Substitutions in a minibinder against a bacterial Pleckstrin homology domain-containing protein

A tyrosine offers its broad ring at one end of a mostly helical site, where leucines and an isoleucine lie among charged and polar side chains. The site belongs to the target, a bacterial Pleckstrin homology domain-containing protein from Oomycota.

Target sequence: MLKGLASDFTGSADICHVVKDVASCLAAAYLLSNESILFALQSSKEEFAFTNEALLKIVGESATTTRKLVTRYDYKSHIVSHVRFETAGRVDRDCEIKFVIGSEHVSIDIAKDEELQVRDFYKVLELLSRQQKQNERQWEFSRVALDKASDALRLSENSGQTLTKQADEALAWIQEVYTRTHPRCYREVIQNAFNSIRMSQKIVEQ

Starting binder: SAVEAFEWLLRVLLRQLYGHLARARTRAAKRDHERAIASYIRRLIHFFFPDFTDDDFEISFDADDRLHLRFLRPP

Structure prediction before any mutation:
């Protein structure tokens, strides 16, 4: 009785901390091939693990329950948007990061003493969001370009190419564009975002 | 989505290839074009839906050389 009551009474069960050893995350058991956790936030009830491929959200009824809901939001099909960061006021115990992933609203309360580290996560999520949106714009632009070019290809029979060669070349090009604009893995995007934050911090410290 | 990209690219591909099928002057040339179209459709399906096998869909041409594509498992 005493152990669970104190946590539930104060509401601290919902306040996340930054995970220092990501190998200890519950999400580690649910990773797919070639997937690794890049950063994570964890409370007694909730875990948010950002992998190179997805957000893994794990929610239980309490810290002691064995029954948990595991939800996966792959970056390939769920665009991050509306990333917001609420800093802690003088009397607050937590700060908050909010965003939408696909159509799902996510709100994570994080301990006030980790606010500077969480600010870096806000920047990483914003940069991830921008890359996903740029990929979608590039795909749409390439589709329009192929539509316009395909209208011109019907005149090429006298150019020394057969239709099957032209079709093979166009298909290979658009498949390459699709692959480049719809990656499964965002490891480099997320790692480069962290690296750019560290470089900016060095400049400001001078 | 992958479904929308597949449908769009299929329309682009077929628009070009049906013109050549219609202009083919022998039955052998028509059948060669039909085999090429089916091959491209299979490549598109496996590219956009990589967990599909050839058993998950059927591609055929009717007596009027019209394409029939049927998914036995929804994409």
């Amino acid at each position: 009785m005493l152990k669970g009551l104190a946590s539930d009474f104060t509401g601290s069960a919902d306040i996340c901390h930054v995970v220092k050893d990501v190998a200890s995350c519950l999400a580690a058991a649910y990773l797919l091939s070639n997937e690794s956790i890049l950063f994570a936030l964890q409370s007694s009830k909730e875990e948010f693990a950002f992998t190179n491929e997805a957000l893994l959200k794990i929610v239980g009824e309490s810290a002691t329950t064995t029954r948990k809901l595991v939800t996966r939001y792959d970056y390939k099909s769920h665009i991050v948007s509306h990333v917001r960061f609420e800093t802690a006021g003088r009397v607050d115990r937590d700060c908050e990061i909010k965003f939408v992933i696909g159509s799902e609203h996510v709100s994570i309360d994080i301990a006030k003493d980790e606010e500077l580290q969480v600010r870096d996560f806000y920047k990483v999520l914003e940069l991830l969001s921008r890359q996903q949106k740029q990929n979608e714009r590039q795909w749409e632009f390439s589709r329009v370009a192929l539509d316009k070019a395909s209208d011109a290809l019907r005149l090429s029979e006298n150019s020394g190419q057969t239709l099957t060669k032209q079709a093979d070349e166009a298909l290979a090009w658009i498949q390459e564009v699709y692959t480049r604009t719809h990656p499964r893995c965002y490891r480099e995007v997320i790692q480069n975002a962290f690296n750019s934050i560290r470089m900016s911090q060095k400049i400001v410290e001078q | 989505s992958a479904v929308e990209a597949f449908e769009w690219l299929l329309r682009v591909l077929l628009r070009q290839l049906y013109g050549h099928l219609a202009r083919a002057r022998t039955r052998a040339a028509k059948r060669d074009h039909e085999r090429a179209i089916a091959s491209y459709i299979r490549r598109l399906i496996h590219f956009f839906f990589p967990d599909f096998t050839d058993d998950d869909f059927e591609i055929s041409f009717d007596a009027d050389d019209r394409l029939h594509l049927r998914f036995l498992r929804p994409p």

The 75-residue binder meets the target through two helices. All substitutions are in the binder, and residues numbered above 75 are the target's. Every structure here is modelled, and every statement about binding is a prediction from those models, not a measurement.

Trial 1. The starting binder, our initial working design, takes L to Q at position 9, R to V at position 15 and L to M at position 17. On helix 1, L9 rests against L171 and I174, R15 hydrogen-bonds to S150, and L17 touches L163. The predicted effect is strongly negative. No reliable pose emerges, though a polar amide plausibly suits the greasy patch at position 9 poorly.

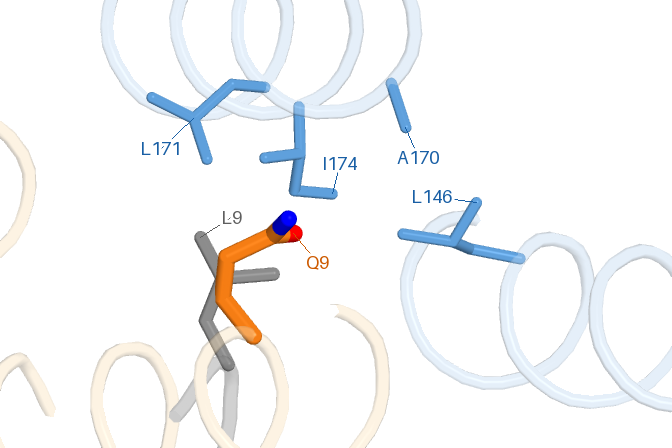
L to Q at position 9, with the old side chain gray, the new one orange, and target L146, A170, L171 and I174 blue. The close-ups each come from a single predicted structure, whose polar contacts are dashed; the text goes by what most predictions agree on, which may be fewer bonds.

Trial 2. F to V at position 47 and F to D at position 48 replace helix 2 rings that lie against Y178, with F47 also reaching Q175. The pair is predicted to diminish binding. The binder's placement is uncertain, but lost nonpolar cover for Y178 is a likely cause.

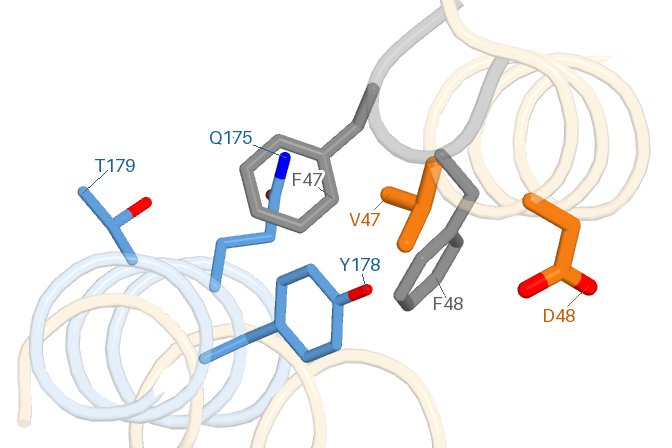
F to V at position 47 and F to D at position 48, overlaid on the earlier pose beside target Q175, Y178 and T179.

Trial 3. Q to I at position 16 accompanies F to L at position 47. Q16 hydrogen-bonds to the S150 backbone, and F47 contacts Q175 and Y178. The predicted effect is negative. Without a dependable pose, either substitution could be responsible.

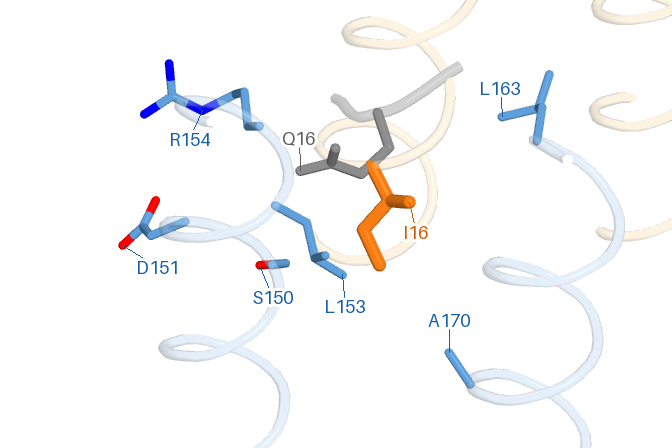
Q to I at position 16, near target S150, L153 and R154.

Trial 4. Helix 1 takes L to T at position 9, Q to L at position 16 and L to Y at position 17. L9 touches L171 and I174, Q16 bonds to the S150 backbone, and L17 meets L163. The set is predicted to boost binding greatly and gives the new working design. T9 keeps I174, L16 lies against Q166, and Y17 only grazes L163. Binder L13 gains A167, while W8 and H20 lose hydrogen bonds. The helix may settle into better nonpolar packing, though no single substitution can be credited.

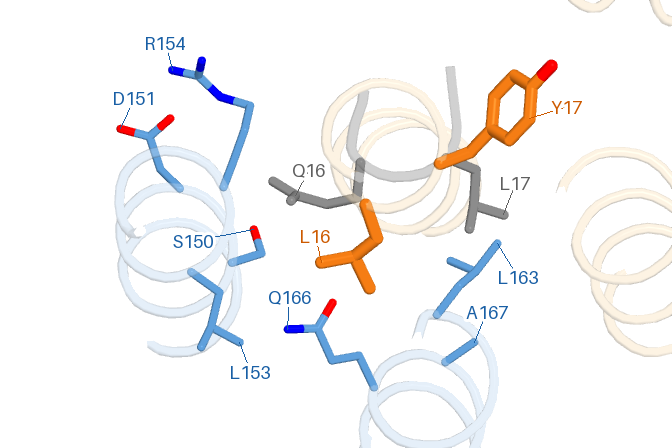
Q to L at position 16 and L to Y at position 17, with target S150, L153, L163 and Q166.

Trial 5. The substitutions are A to S at position 5, W to H at position 8 and Y to A at position 40. A5 touches W139 and Y178; W8 spans R143, L146, D147 and I174; Y40 covers A167 and hydrogen-bonds to D168 and the T164 backbone. The predicted effect is sharply negative. The model cannot place this variant reliably, perhaps because shrinking the aromatics weakens the hold of both helices.

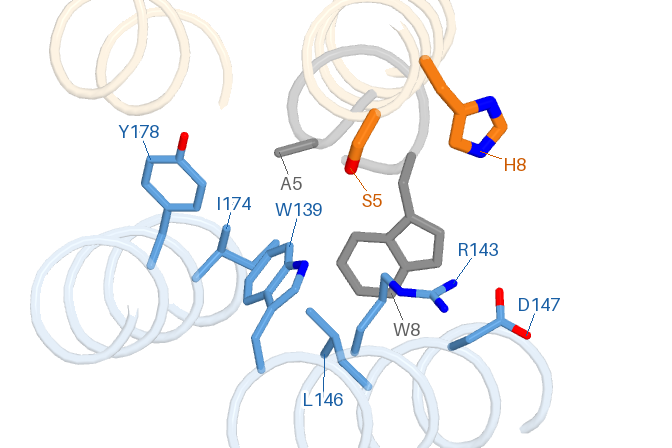
W to H at position 8 and A to S at position 5, overlaid on the earlier pose near target W139, R143, D147 and Y178.

Trial 6. A to S at position 2 comes with F to M at position 48. A2 brushes Y178, and F48 rests on it. The predicted effect is positive, and both substitutions enter the working design. S2 and M48 preserve those contacts, W8 regains its hydrogen bond to D147, and L16 reaches A167, while R15 loses some contact. Flexible methionine may fit the tyrosine more easily, but serine could also contribute.

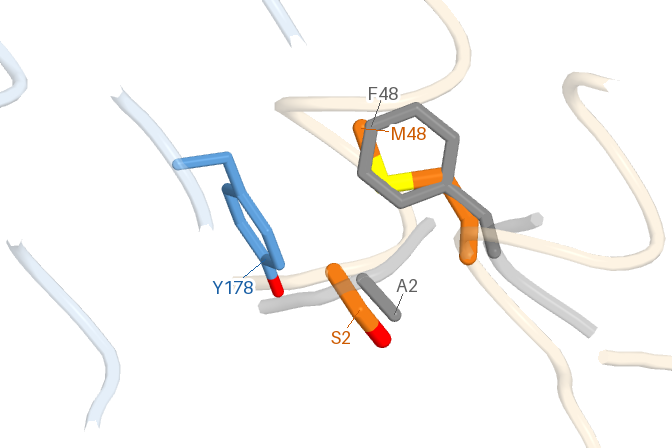
F to M at position 48 and A to S at position 2, around target Y178.

Trial 7. R to E at position 15 is paired with F to S at position 47. R15 bonds to S150 and forms a salt bridge with D151, while F47 covers Q175 and Y178. These are predicted to diminish binding greatly. The pose is unresolved; charge repulsion near D151 and loss of the ring are both plausible causes.

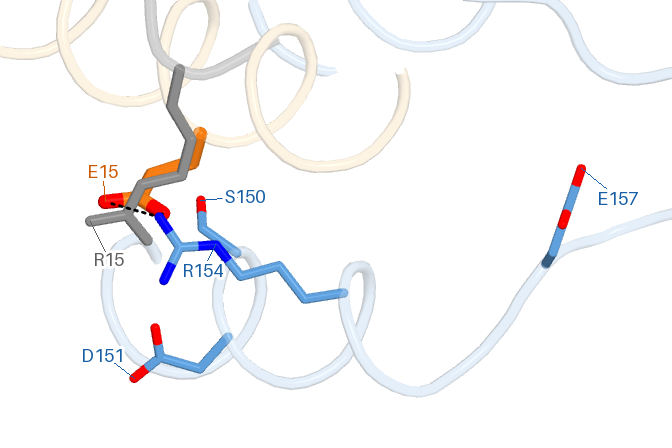
R to E at position 15, with target S150, D151, R154 and E157.

Trial 8. The binder takes S to W at position 2 and R to K at position 23. S2 skims Y178, and R23 hydrogen-bonds to N158 and the backbone of loop residue E157. The predicted effect is strongly negative. No trustworthy pose results. Lysine may fail to reproduce arginine's spread of hydrogen bonds, or tryptophan may crowd Y178.

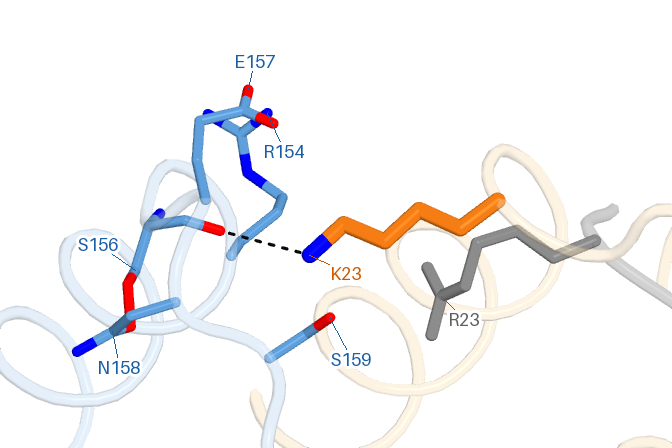
R to K at position 23, near target S156, E157 and N158.

Trial 9. L to A at position 44 joins S to T at position 60. L44 lightly touches L171, and S60, on a strand, has no lasting target contact. The pair is predicted to boost binding and is carried into the working design. Neither position gains a contact, so local contacts do not explain the result. Elsewhere, R15 adds packing against S150 and R154, L16 trades A167 for L153, and A5 loses W139, suggesting a small shift of helix 1.

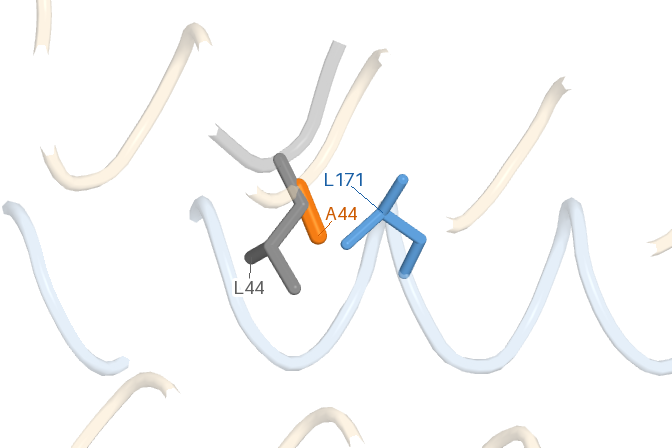
L to A at position 44, beside target L171.

Trial 10. F to I at position 47 and M to Q at position 48 alter the helix 2 residues resting on Y178. A large negative effect is predicted. I47 touches L171 and Q175 but misses Y178, which Q48 only grazes. Uncovering the tyrosine probably accounts for the loss.

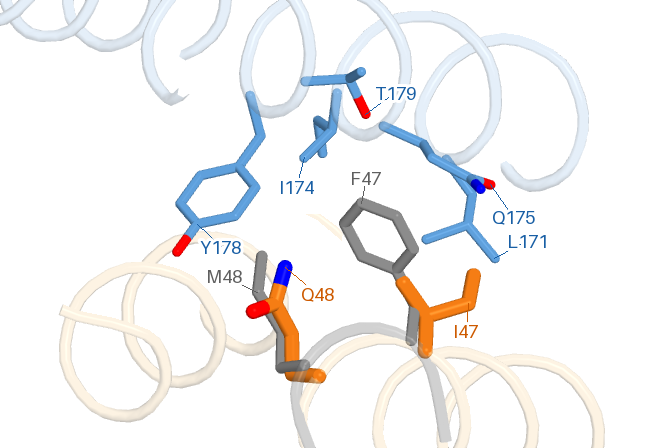
F to I at position 47 and M to Q at position 48, with target L171, Q175 and Y178.

Trial 11. Helix 1 takes R to E at position 15, L to W at position 16 and H to R at position 20. R15 forms a salt bridge with D147; L16 contacts S150, L153 and Q166; H20 meets T162, L163 and Q166. Together they are predicted to diminish binding severely. The new contacts are uncertain, but an acid facing aspartates and extra bulk at position 16 could both hurt.

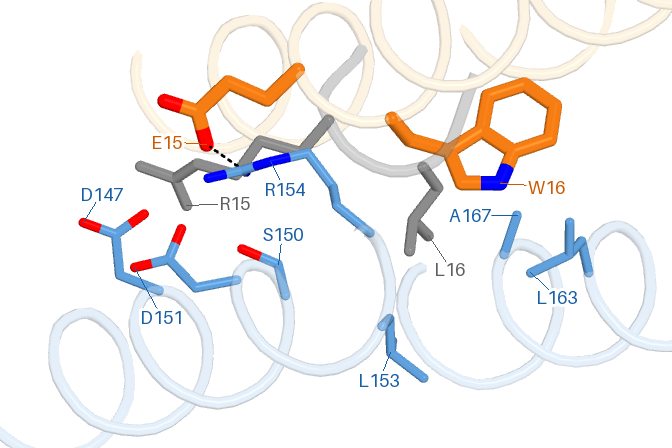
R to E at position 15 and L to W at position 16, near target D147, D151 and L153.

Trial 12. R to E at position 43 comes with A to S at position 44. R43 pairs with the charge of D168, and A44 brushes L171. The predicted effect is strongly negative. E43 makes only glancing contact with L171 and Q175, while S44 still brushes L171. The broken salt bridge is the likeliest explanation.

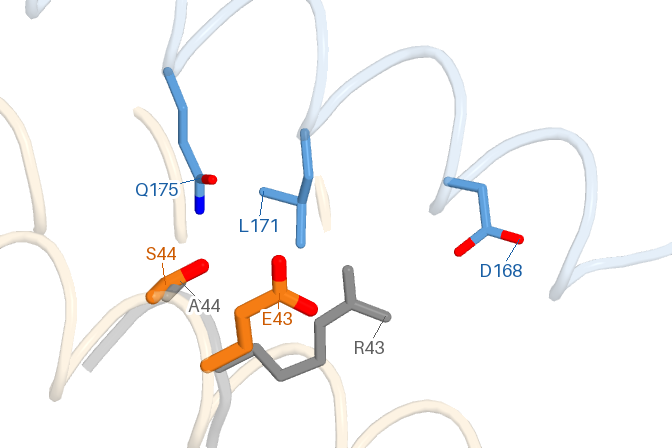
R to E at position 43 and A to S at position 44, with target D168, L171 and Q175.

Trial 13. S to L at position 2 and A to F at position 36 enlarge peripheral residues: S2 skims Y178, and A36 skims L163 and T164. This is predicted to diminish binding greatly. L2 now rests against Y178 and F36 against T164, but binder I37 loses L163 and Y40 loses its hydrogen bond to D168. The added bulk may displace more useful contacts.

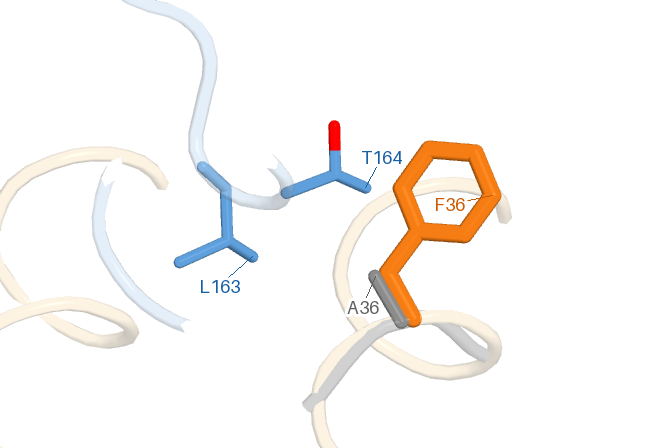
A to F at position 36, beside target L163 and T164.

Trial 14. The substitutions are W to H at position 8, H to L at position 33 and R to L at position 43. W8 lies among W139, R143, L146, D147 and I174, H33 touches L163, and R43 pairs with D168. The predicted effect is heavily negative. No dependable pose is found; a smaller ring and a missing charge pair may each contribute.

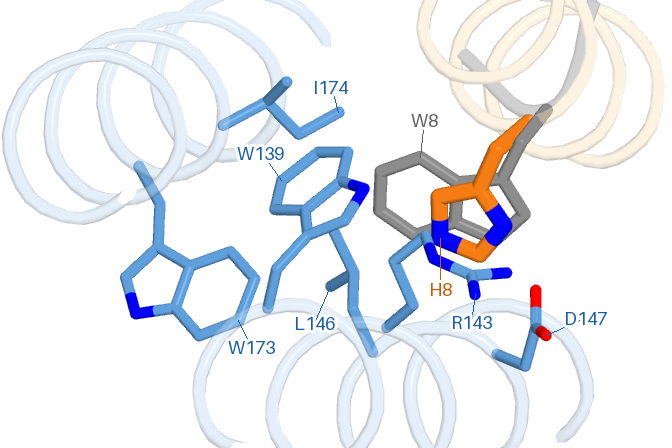
W to H at position 8, overlaid on the earlier pose among target W139, L146, D147 and I174.

Trial 15. W to Y at position 8 accompanies L to E at position 16. W8 packs broadly and hydrogen-bonds to D147, while L16 touches S150, L153 and Q166. The pair is predicted to diminish binding sharply. The placement is again uncertain. Tyrosine may not fill the indole's space, and glutamate probably suits nonpolar L153 poorly.

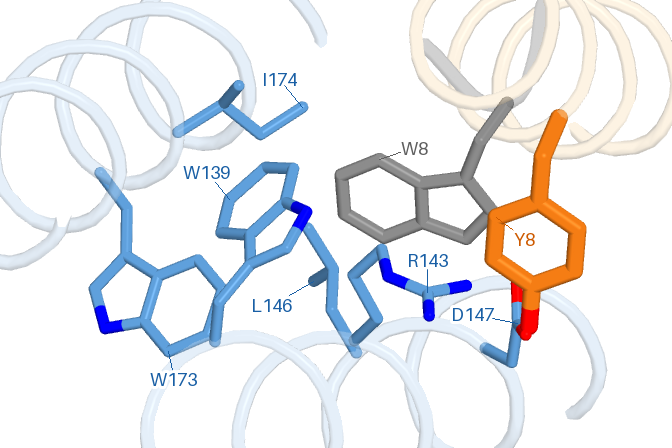
W to Y at position 8, overlaid on the earlier pose among target W139, R143, L146 and D147.

Trial 16. The binder takes R to F at position 15, R to M at position 23 and Y to F at position 40. R15 bonds to D147 and S150, R23 to the R154 and S156 backbone, and Y40 to D168 and the T164 backbone. The predicted effect is strongly negative. Both phenylalanines keep the packing but lose the polar bonds, and M23 has no steady contact. Packing alone seems insufficient here.

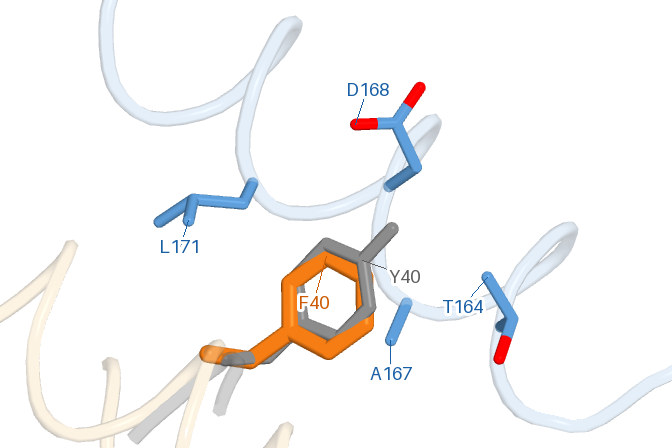
Y to F at position 40, with target T164, A167, D168 and L171.

Trial 17. A to L at position 5, R to E at position 23 and I to L at position 37 come together. A5 touches Y178, R23 holds the backbone at R154 and S156, and I37 meets L163. They are predicted to diminish binding greatly. L5 contacts W139 and Y178, E23 bonds to the N158 backbone, and L37 only grazes L163. F47 and M48 both lose Y178, possibly crowded away by L5.

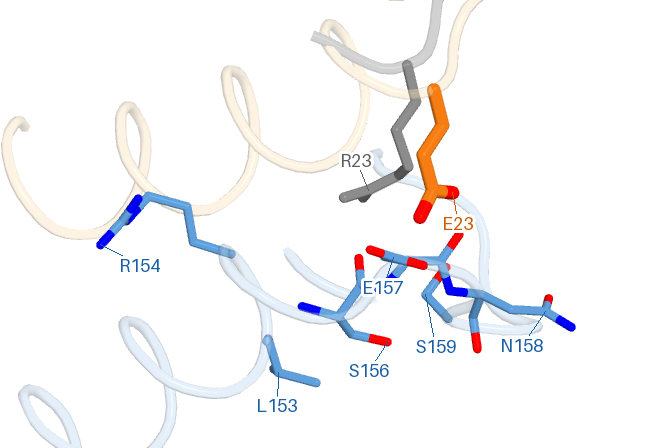
R to E at position 23, near target R154, S156, E157 and N158.

Trial 18. R to L at position 23 is paired with F to H at position 47. R23 lies along E157 and bonds to nearby target backbone, while F47 covers Q175 and Y178. The predicted effect is large and negative. L23 touches L155 without those bonds, and H47 keeps only Q175, which suggests that both ends of the interface loosen.

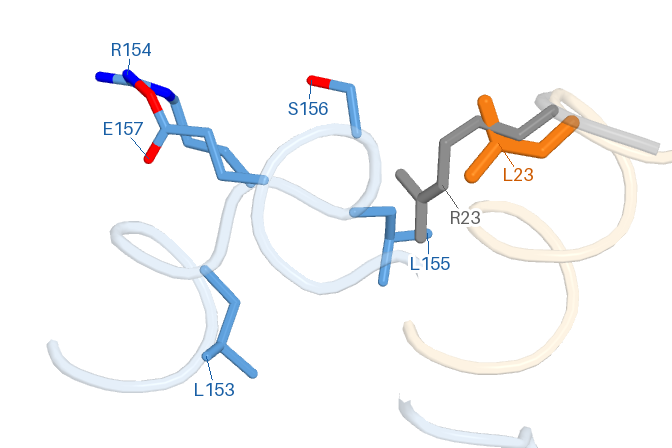
R to L at position 23, with target R154, L155, S156 and E157.

The working design from trial 9 ranks best overall and is predicted to bind far better than the start. It carries T9, L16 and Y17 from trial 4, S2 and M48 from trial 6, and A44 and T60 from trial 9.

Final binder: SSVEAFEWTLRVLLRLYYGHLARARTRAAKRDHERAIASYIRRAIHFMFPDFTDDDFEITFDADDRLHLRFLRPP

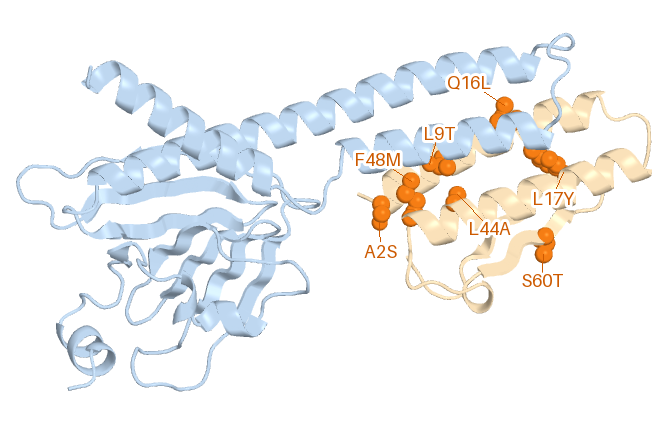
The final complex, with the target pale blue, the binder pale orange and the side chains that differ from the start as orange spheres.

Because every trial combines substitutions, preferences at single positions are inferences. On helix 1, the predictions favor tryptophan at position 8 for broad packing and a hydrogen bond to D147, arginine at 15 beside the target's aspartates, leucine at 16 against L153 and Q166, and arginine at 23 to bond with the backbone around S156. On helix 2, they favor tyrosine at 40 and arginine at 43 as polar partners for D168, with phenylalanine at 47 and methionine at 48 covering Y178. Small residues are favored at positions 2, 5 and 36, and alanine is enough at 44. The predictions argue against reversing or removing the arginine charges, shrinking the aromatic anchors, putting polar side chains at 47 and 48, and adding peripheral bulk that gains a contact at the expense of established ones.